User: The target is Impact N-terminal domain-containing protein: MSYQTLKHAITARLEIKKSVFIAYAYPVTSREQAMFHVEQLRKQYADARHHCWAYIIGDPNNTTSAGFDDDGEPNGTAGRPILNVLQHKSIGNVIIIVVRYFGGIKLGAGGLTRAYAGSAQAAVDEMTLSPYIPMVQAQILAEFATEAQCRYIVESLGGSIDDVDYSKQVILTVTLAEANVDRLKERLAMDGRVLESP

The starting antibody Fv, with each chain numbered sequentially, is: VH: QVQLVQSGAEVKKPGASVKVSCKASGYTSTLYYFHWVRQAPGQGLEWMGETFAPVDFTTYNEKFKGKATMTRDTSTSTAYMELSSLRSEDTAVYYCTIQILDPDSVPYWGQGTLVTVSS VL: DIVMTQTPLSLSVTPGQPASISCRSSQSLLDDDGESLLEWYLQKPGQSPKLLIYKASNRFSGVPDRFSGSGSGTGFTLKISRVEAEDVGVYYCFQNTDTPATFGGGTKLEIK

The predicted pose of the binder on its target:
Amino acid sequence: MSYQTLKHAITARLEIKKSVFIAYAYPVTSREQAMFHVEQLRKQYADARHHCWAYIIGDPNNTTSAGFDDDGEPNGTAGRPILNVLQHKSIGNVIIIVVRYFGGIKLGAGGLTRAYAGSAQAAVDEMTLSPYIPMVQAQILAEFATEAQCRYIVESLGGSIDDVDYSKQVILTVTLAEANVDRLKERLAMDGRVLESP
Amino acid sequence: QVQLVQSGAEVKKPGASVKVSCKASGYTSTLYYFHWVRQAPGQGLEWMGETFAPVDFTTYNEKFKGKATMTRDTSTSTAYMELSSLRSEDTAVYYCTIQILDPDSVPYWGQGTLVTVSS
Amino acid sequence: DIVMTQTPLSLSVTPGQPASISCRSSQSLLDDDGESLLEWYLQKPGQSPKLLIYKASNRFSGVPDRFSGSGSGTGFTLKISRVEAEDVGVYYCFQNTDTPATFGGGTKLEIK
Repeated sequence: MSYQTLKHAITARLEIKKSVFIAYAYPVTSREQAMFHVEQLRKQYADARHHCWAYIIGDPNNTTSAGFDDDGEPNGTAGRPILNVLQHKSIGNVIIIVVRYFGGIKLGAGGLTRAYAGSAQAAVDEMTLSPYIPMVQAQILAEFATEAQCRYIVESLGGSIDDVDYSKQVILTVTLAEANVDRLKERLAMDGRVLESP
Repeated sequence: QVQLVQSGAEVKKPGASVKVSCKASGYTSTLYYFHWVRQAPGQGLEWMGETFAPVDFTTYNEKFKGKATMTRDTSTSTAYMELSSLRSEDTAVYYCTIQILDPDSVPYWGQGTLVTVSS
Repeated sequence: DIVMTQTPLSLSVTPGQPASISCRSSQSLLDDDGESLLEWYLQKPGQSPKLLIYKASNRFSGVPDRFSGSGSGTGFTLKISRVEAEDVGVYYCFQNTDTPATFGGGTKLEIK
């Protein structure tokens, strides 16, 4: 299933009831990359009391890994609101980190929840997003006479030919969108056969 | 004790600019707001804007956007306000204040800087 | 914007008599702890404003106990139990809970 991914890092700043919120978003493909950014911002903003965050690795609707932290804010008032924004917007492979400076006015749990969600939304508004389309690799068994047609069909479905092995028959190793695999099988018909993986 | 010392009075012609300074001392925190407040002759107090010191986040009263530019130097604990394209109605006393973020967060005031704009 | 409305615009008071100044905000000044974030200032002739009261009712250091503040939410009162000559000046209420921060229009106190 496709989802949105962040192309490059961004920042947004806002003031809510005299508190200053600085939101950062980074593209990440692992928890380790996400935590690296958290540690860098903790060093850069050592005088801030709160460095709250949420990340999603992979598909936001079927997450392989997601996490969040309230970093000294009341339980559930910071990290979860940020995560909810990412999930609602279907953004994956991302971390949002919100640095907060207290500004002299206590916001309470409801106010903090809205402020962290609003800070995450402000970051989302600055993002340049692109779709991530799940890709798969497949092998096609073809005859020498049908190879050209198999190549044409793969390319017409937006796929690429990664490798070819010539022996008694032709084996094409291809990459294409997972959503197009069934259509590939249908269009190949008698000209080639998609090999089943073990 | 927290003290704010502002630069001296200025007399300017219409169209000129002026930069008022405000040096703060007597505190150790790095977490504070600087504010600027205007008082035209015979008039009340008017908030012009603020700068949040740790990250130089400045918020202006809409009335003064484009007229005022607020900056500061963290190393000297000095705030600056520059007024551009001065007009006679810019004649006023300009106050700086500092609000140090502690449990009470009470502000302290400078002595004011009179800026007079006349031909 | 939060509008701060002071009444009266001026007072003339015999020394030793009480004085009362009202301030009304167009929106609540309460924080989530129930504190009303309202300040009172006195500007004596030729001087900068000086803080008298913060959080609606707390006297600032060095302010005489004849000054007291009360009220909550949107309605506030500054009282002077016995007015002295040194109390002459203009009184302002002030809020900084929402941007822009705003002052009341001022109340001039004079001695009769």

Advisor: Every structure and binding outcome here is a prediction from a modeled interface, not a measurement.

User: The first round is H:L31I/H:F57K/H:L101N. In CDR-H1, H:L31 touches the target's D47 and Y101. In CDR-H2, H:F57 covers its R13, L14, E15 and V20, and in CDR-H3, H:L101 meets its G103. What happens?

Advisor: The variant scores below the starting design, which remains the reference. H:K57 forms a salt bridge with E15 and H:N101 hydrogen-bonds to the D47 backbone, but H:I31 makes no lasting contact. The polar gains probably cannot repay the lost nonpolar packing.

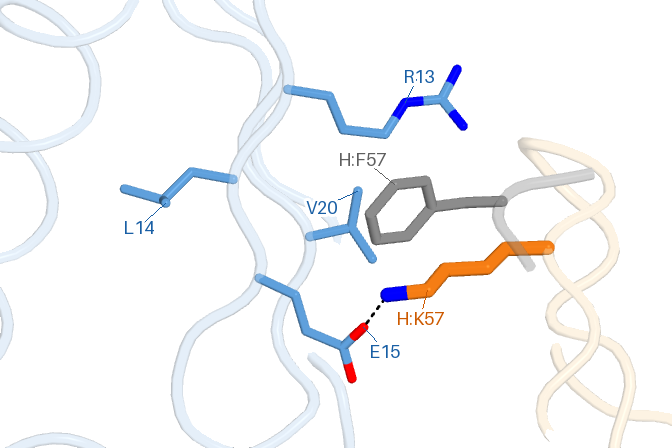
H:F57K beside R13, L14, E15 and V20, with the old side chain gray, the new one orange and target residues blue. The close-ups each come from a single predicted structure, whose polar contacts are dashed; only those that persist from model to model count as bonds in the text.

User: What about H:P54F/L:D33E? H:P54 in CDR-H2 rests against Y101, and L:D33 in CDR-L1 forms a salt bridge with K106.

Advisor: This pair is computed to be unfavorable. L:E33 keeps the bridge and H:F54 reaches Y45, D47 and Y101, but H:V55 loses Y101 and H:Y33 stops lying against K18. The larger ring may displace its neighbors.

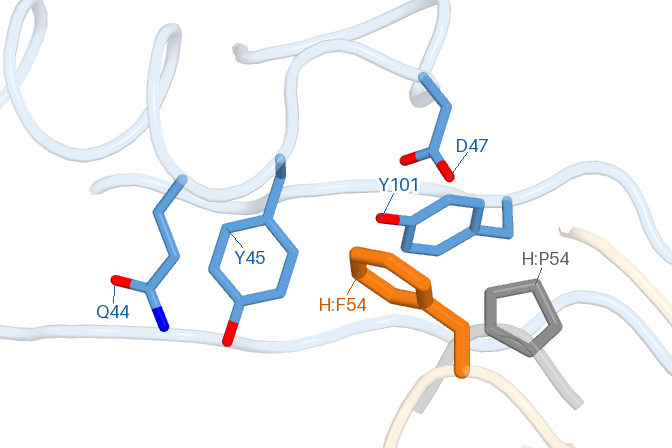
H:F54 replacing proline near the target's Q44, Y45, D47 and Y101.

User: And H:F57K/L:D33S, changing both the ring over V20 and the partner of K106?

Advisor: It scores below the reference, and the pose moves. H:K57 only grazes E15, while L:S33 leaves K106 to hydrogen-bond with R49 and touch F102. Giving up anchors on both chains plausibly lets the antibody slide.

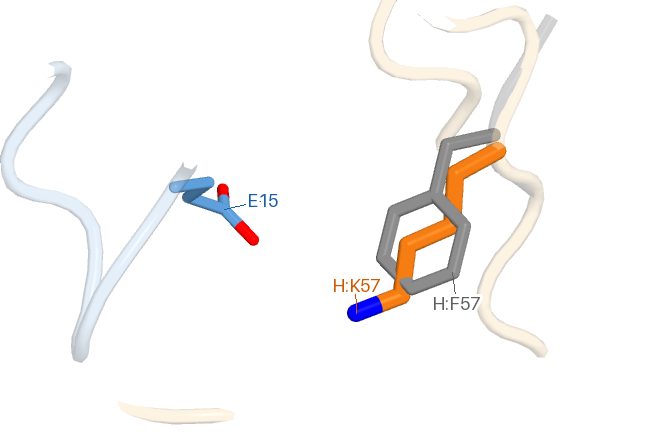
H:F57K near E15, with the old binder overlaid on the new pose.

User: Next is H:Y33F/H:F52L/H:F57N. H:Y33 in CDR-H1 lies against K18 and hydrogen-bonds to its backbone and to E15. H:F52 in CDR-H2 touches V20 and Y101, and H:F57 covers the R13 strand.

Advisor: The result falls far below the reference, with no reliable placement on the target. Removing two rings and a hydroxyl may strip too much from one patch, though the blame cannot be divided.

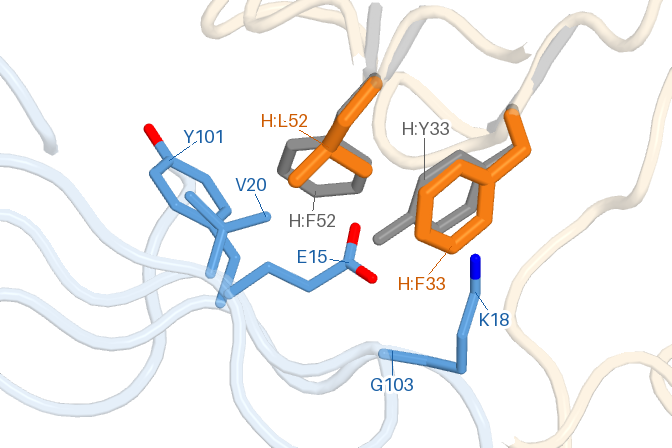
H:Y33F/H:F52L overlaid on the earlier pose, with E15, K18, V20, Y101 and G103.

User: How does L:N96G/L:T97S fare? In CDR-L3, L:N96 hydrogen-bonds to K18 and L:T97 touches I105.

Advisor: It is computed to be strongly unfavorable, and no trustworthy pose emerges. Glycine has no side chain to offer K18 and may loosen the loop, while serine lacks a methyl group that could rest against I105.

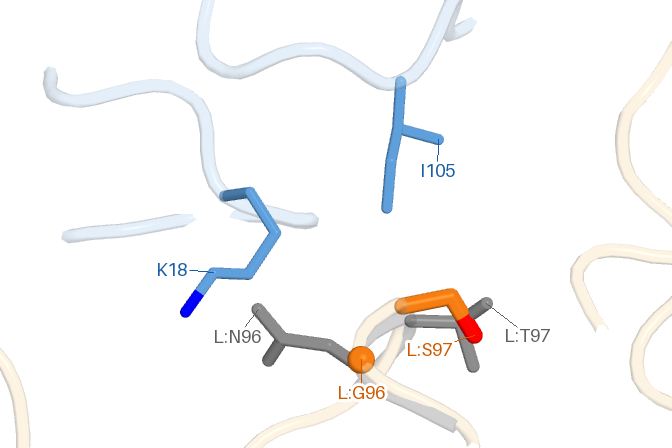
L:N96G/L:T97S placed on the earlier pose beside K18 and I105.

User: What if H:Y33S/H:F57P replaces the rings contacting K18 and the R13 strand?

Advisor: That scores far below the reference, leaving the binding arrangement uncertain. Serine is probably too short to reach the tyrosine's partners, and proline covers little surface while constraining the backbone.

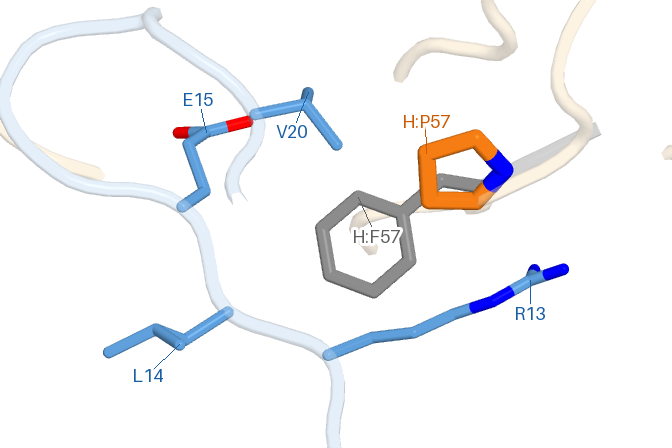
H:F57P overlaid on the earlier pose near R13, L14, E15 and V20.

User: Now L:D32A/L:N96T. L:D32 in CDR-L1 sits against L107 and G108, and L:N96 bonds to K18.

Advisor: The pair is computed to be highly unfavorable, without a dependable pose. Both failed to yield one when L:N96 was replaced, here and with L:N96G/L:T97S, so its amide may matter for holding K18. Trimming L:D32 could also contribute.

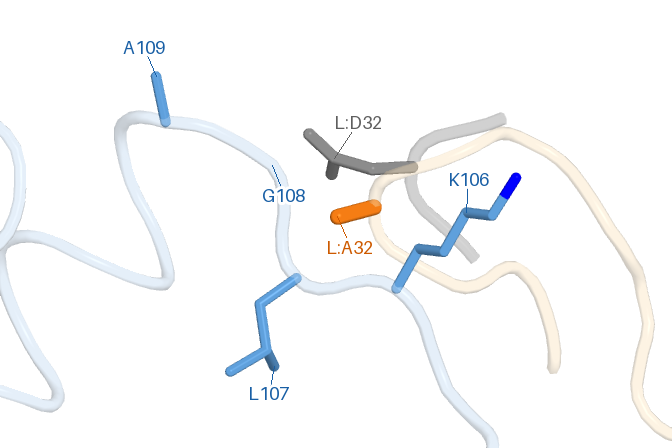
L:D32A placed on the earlier pose beside K106, L107, G108 and A109.

User: What about H:F57Y/L:D31E? H:F57 spans R13 to E15 and V20, while L:D31 in CDR-L1 just brushes I105 and K106.

Advisor: Conservative as they look, these edits score far below the reference, and the complex cannot be modeled with confidence. The added hydroxyl may fit poorly, or the longer acid may disturb its loop. No contacts are available to decide.

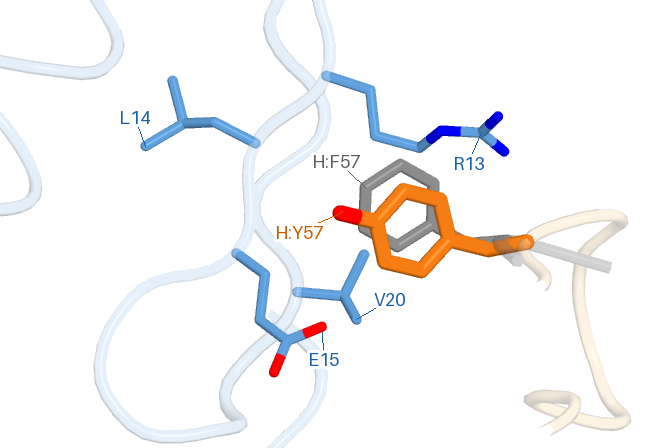
H:F57Y with the target's R13, L14, E15 and V20.

User: And H:Y33F/L:L37R? H:Y33 bonds to E15 and the K18 backbone, and L:L37 in CDR-L1 touches I105.

Advisor: It scores about level with the reference, which stays. H:F33 loses those bonds but lies against E15, K18 and V20. L:R37 keeps I105 and bonds to the G104 backbone, and L:D98 gains a salt bridge with K17. Either the hydroxyl is dispensable or these gains offset it.

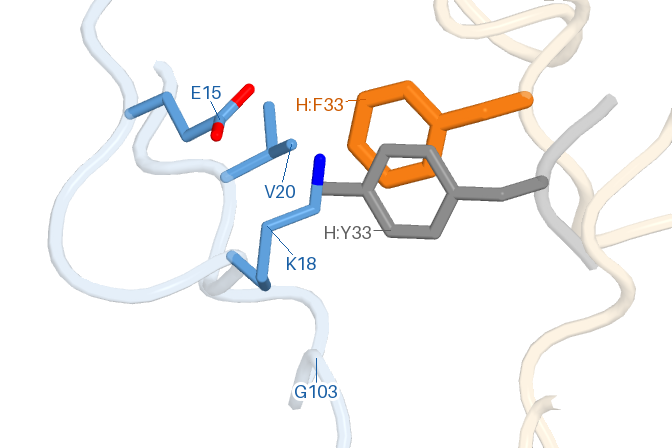
H:Y33F among E15, K18, V20 and G103.

User: Next comes H:L101V/L:L37I, changing the leucines against G103 and I105, respectively.

Advisor: This scores above the reference and takes its place, so both edits carry forward. H:V101 touches F102 as well as G103, and L:I37 still meets I105. Beta-branched side chains, with fewer ways to rotate, may fit this target loop at less cost.

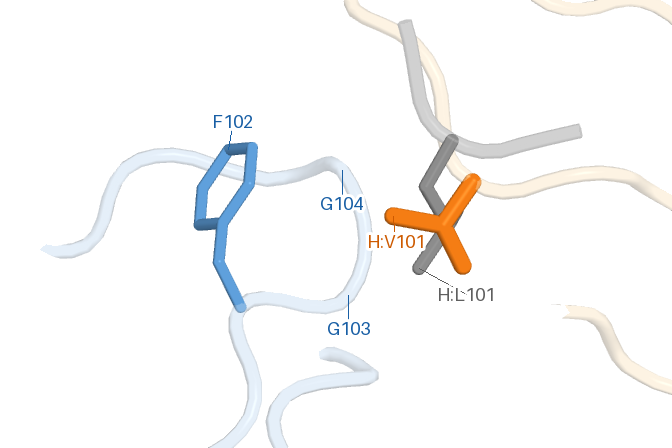
H:L101V beside F102, G103 and G104.

User: What does H:P54A/H:D104N do? H:P54 contacts Y101, and H:D104 in CDR-H3 has no stable partner on the target.

Advisor: It is computed to be favorable and becomes the reference. H:A54 still touches Y101, and H:N104 makes no lasting contact, so the contacts do not explain the gain. Relaxing CDR-H2 or removing a charge might help.

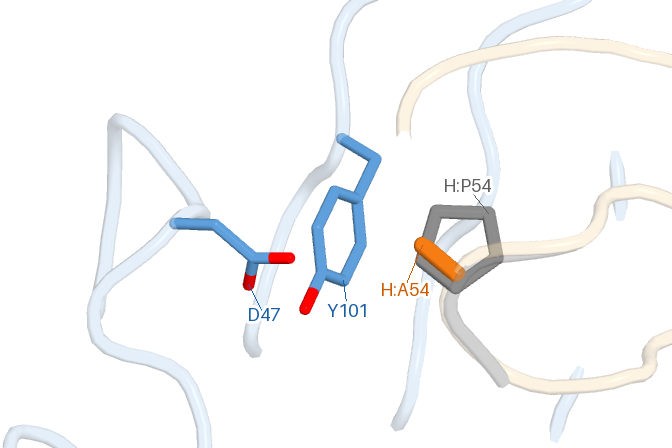
H:P54A near D47 and Y101.

User: How about H:F57Q/L:I37L? H:F57 still covers R13, L14, E15 and V20, while L:I37 only skims I105 in this reference.

Advisor: The variant drops far below the reference, with no credible pose. The light-chain edit merely restores a leucine that earlier models accommodated, so losing the phenylalanine's flat nonpolar face is the likelier cause.

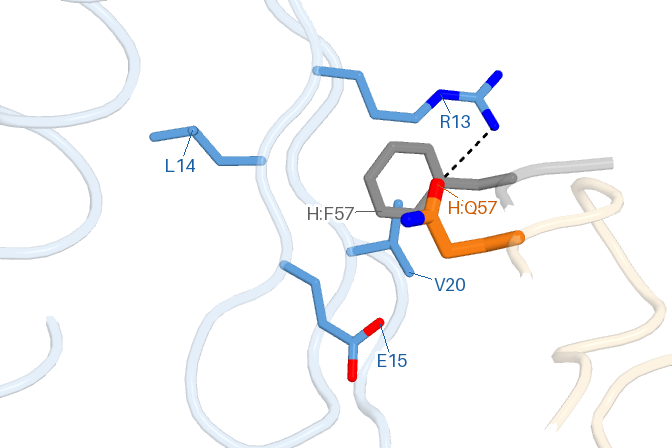
H:F57Q with R13, L14, E15 and V20.

User: Now H:Y33K/H:F34L/H:P103E. H:Y33 bonds to E15 and the K18 backbone. Neither H:F34 in CDR-H1 nor H:P103 in CDR-H3 steadily touches the target.

Advisor: Together they score above the reference, and all three are kept. H:K33 hydrogen-bonds to the backbones of K18 and G103, H:T59 picks up E15, H:F52 gains F102 and H:V55 gains V20. The lysine's reach plausibly lets it link two target loops. H:L34 and H:E103 make no steady contact, but could help indirectly.

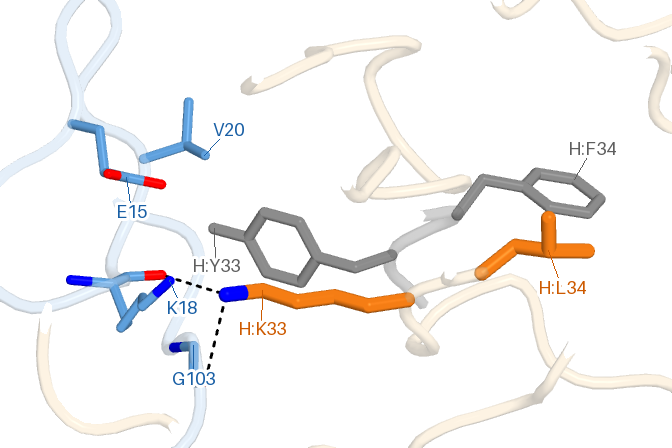
H:Y33K/H:F34L with E15, K18, V20 and G103.

User: What about H:F52L/L:T97I? H:F52 now touches V20, Y101 and F102, and L:T97 meets I105.

Advisor: It is computed to be roughly neutral, and the reference stands. H:L52 keeps V20 and Y101 but loses F102, L:I97 keeps I105, and H:Q99 gains a bond to the G103 backbone. Both sites seem to accept aliphatic side chains. With H:Y33F also tolerated earlier, H:F57N becomes the main suspect in H:Y33F/H:F52L/H:F57N.

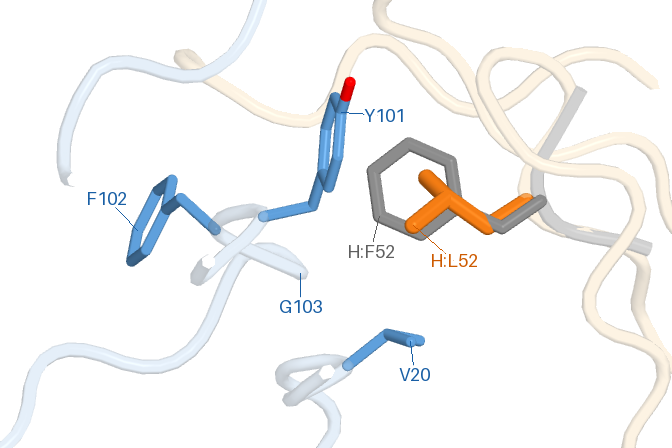
H:F52L beside V20, Y101, F102 and G103.

User: And H:K33R/H:N104W? H:K33 bonds to the K18 and G103 backbones, and in this reference H:N104 bonds to the G104 backbone.

Advisor: These edits score below the reference and are dropped. H:R33 keeps both bonds but brings its positive charge close to that of K18. H:W104 finds no steady partner, and H:F52, H:V55 and H:F57 each lose a contact. Repulsion, added bulk and the missing G104 bond may all contribute.

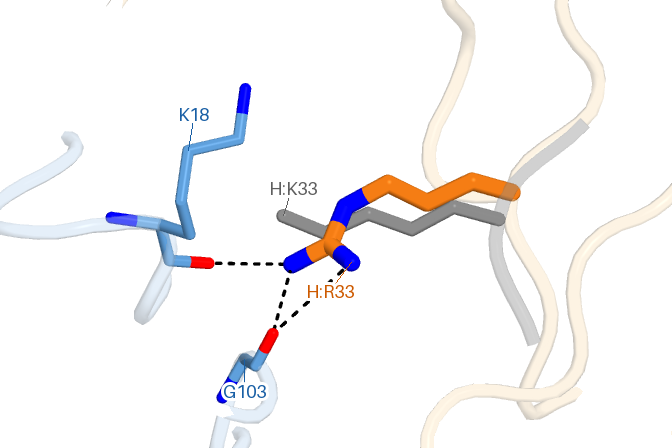
H:K33R near K18 and G103.

User: Which design comes out best, and what does this target want?

Advisor: The best design carries H:Y33K/H:F34L/H:P54A/H:L101V/H:P103E/H:D104N/L:L37I. It scores far above the start, with a confidently predicted interface: VH: QVQLVQSGAEVKKPGASVKVSCKASGYTSTLYKLHWVRQAPGQGLEWMGETFAAVDFTTYNEKFKGKATMTRDTSTSTAYMELSSLRSEDTAVYYCTIQIVDENSVPYWGQGTLVTVSS VL: DIVMTQTPLSLSVTPGQPASISCRSSQSLLDDDGESILEWYLQKPGQSPKLLIYKASNRFSGVPDRFSGSGSGTGFTLKISRVEAEDVGVYYCFQNTDTPATFGGGTKLEIK

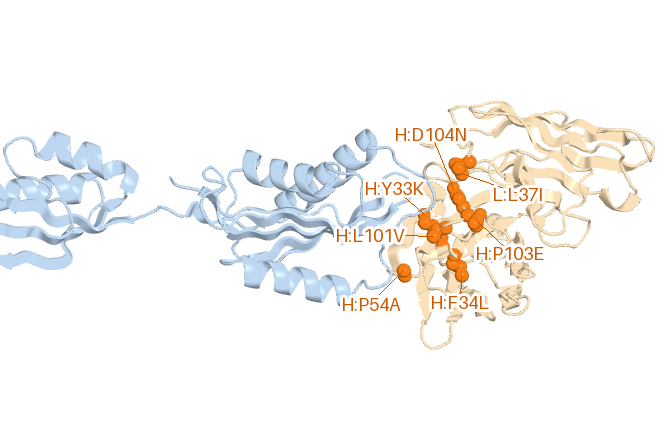
The whole final complex, with the target pale blue, the binder pale orange and side chains that differ from the start as orange spheres.

The predictions favor a nonpolar CDR-H2 over the target's strands: phenylalanine at H:57 across R13, L14, E15 and V20, phenylalanine or leucine at H:52, and valine at H:55 against V20, I22, Y45 and Y101. A small residue at H:54 appears to suit Y101.

Around K18, they favor polar partners: a salt bridge from H:E50, hydrogen bonds from L:N96 and L:T99, and lysine at H:33 linking the K18 and G103 backbones. H:T59 and L:T99 bond to E15, and H:D102 pairs with R49.

Along the loop from G103 to G108, they favor branched side chains at H:101, L:37 and L:97, asparagine at H:104, L:D32 against L107 and G108, and an acid at L:33 for K106.

The models argue against replacing H:F57 or L:N96, since every variant doing so scores below its reference, and against large rings at H:54 or H:104. Because edits always come in groups, each single-position preference remains an inference.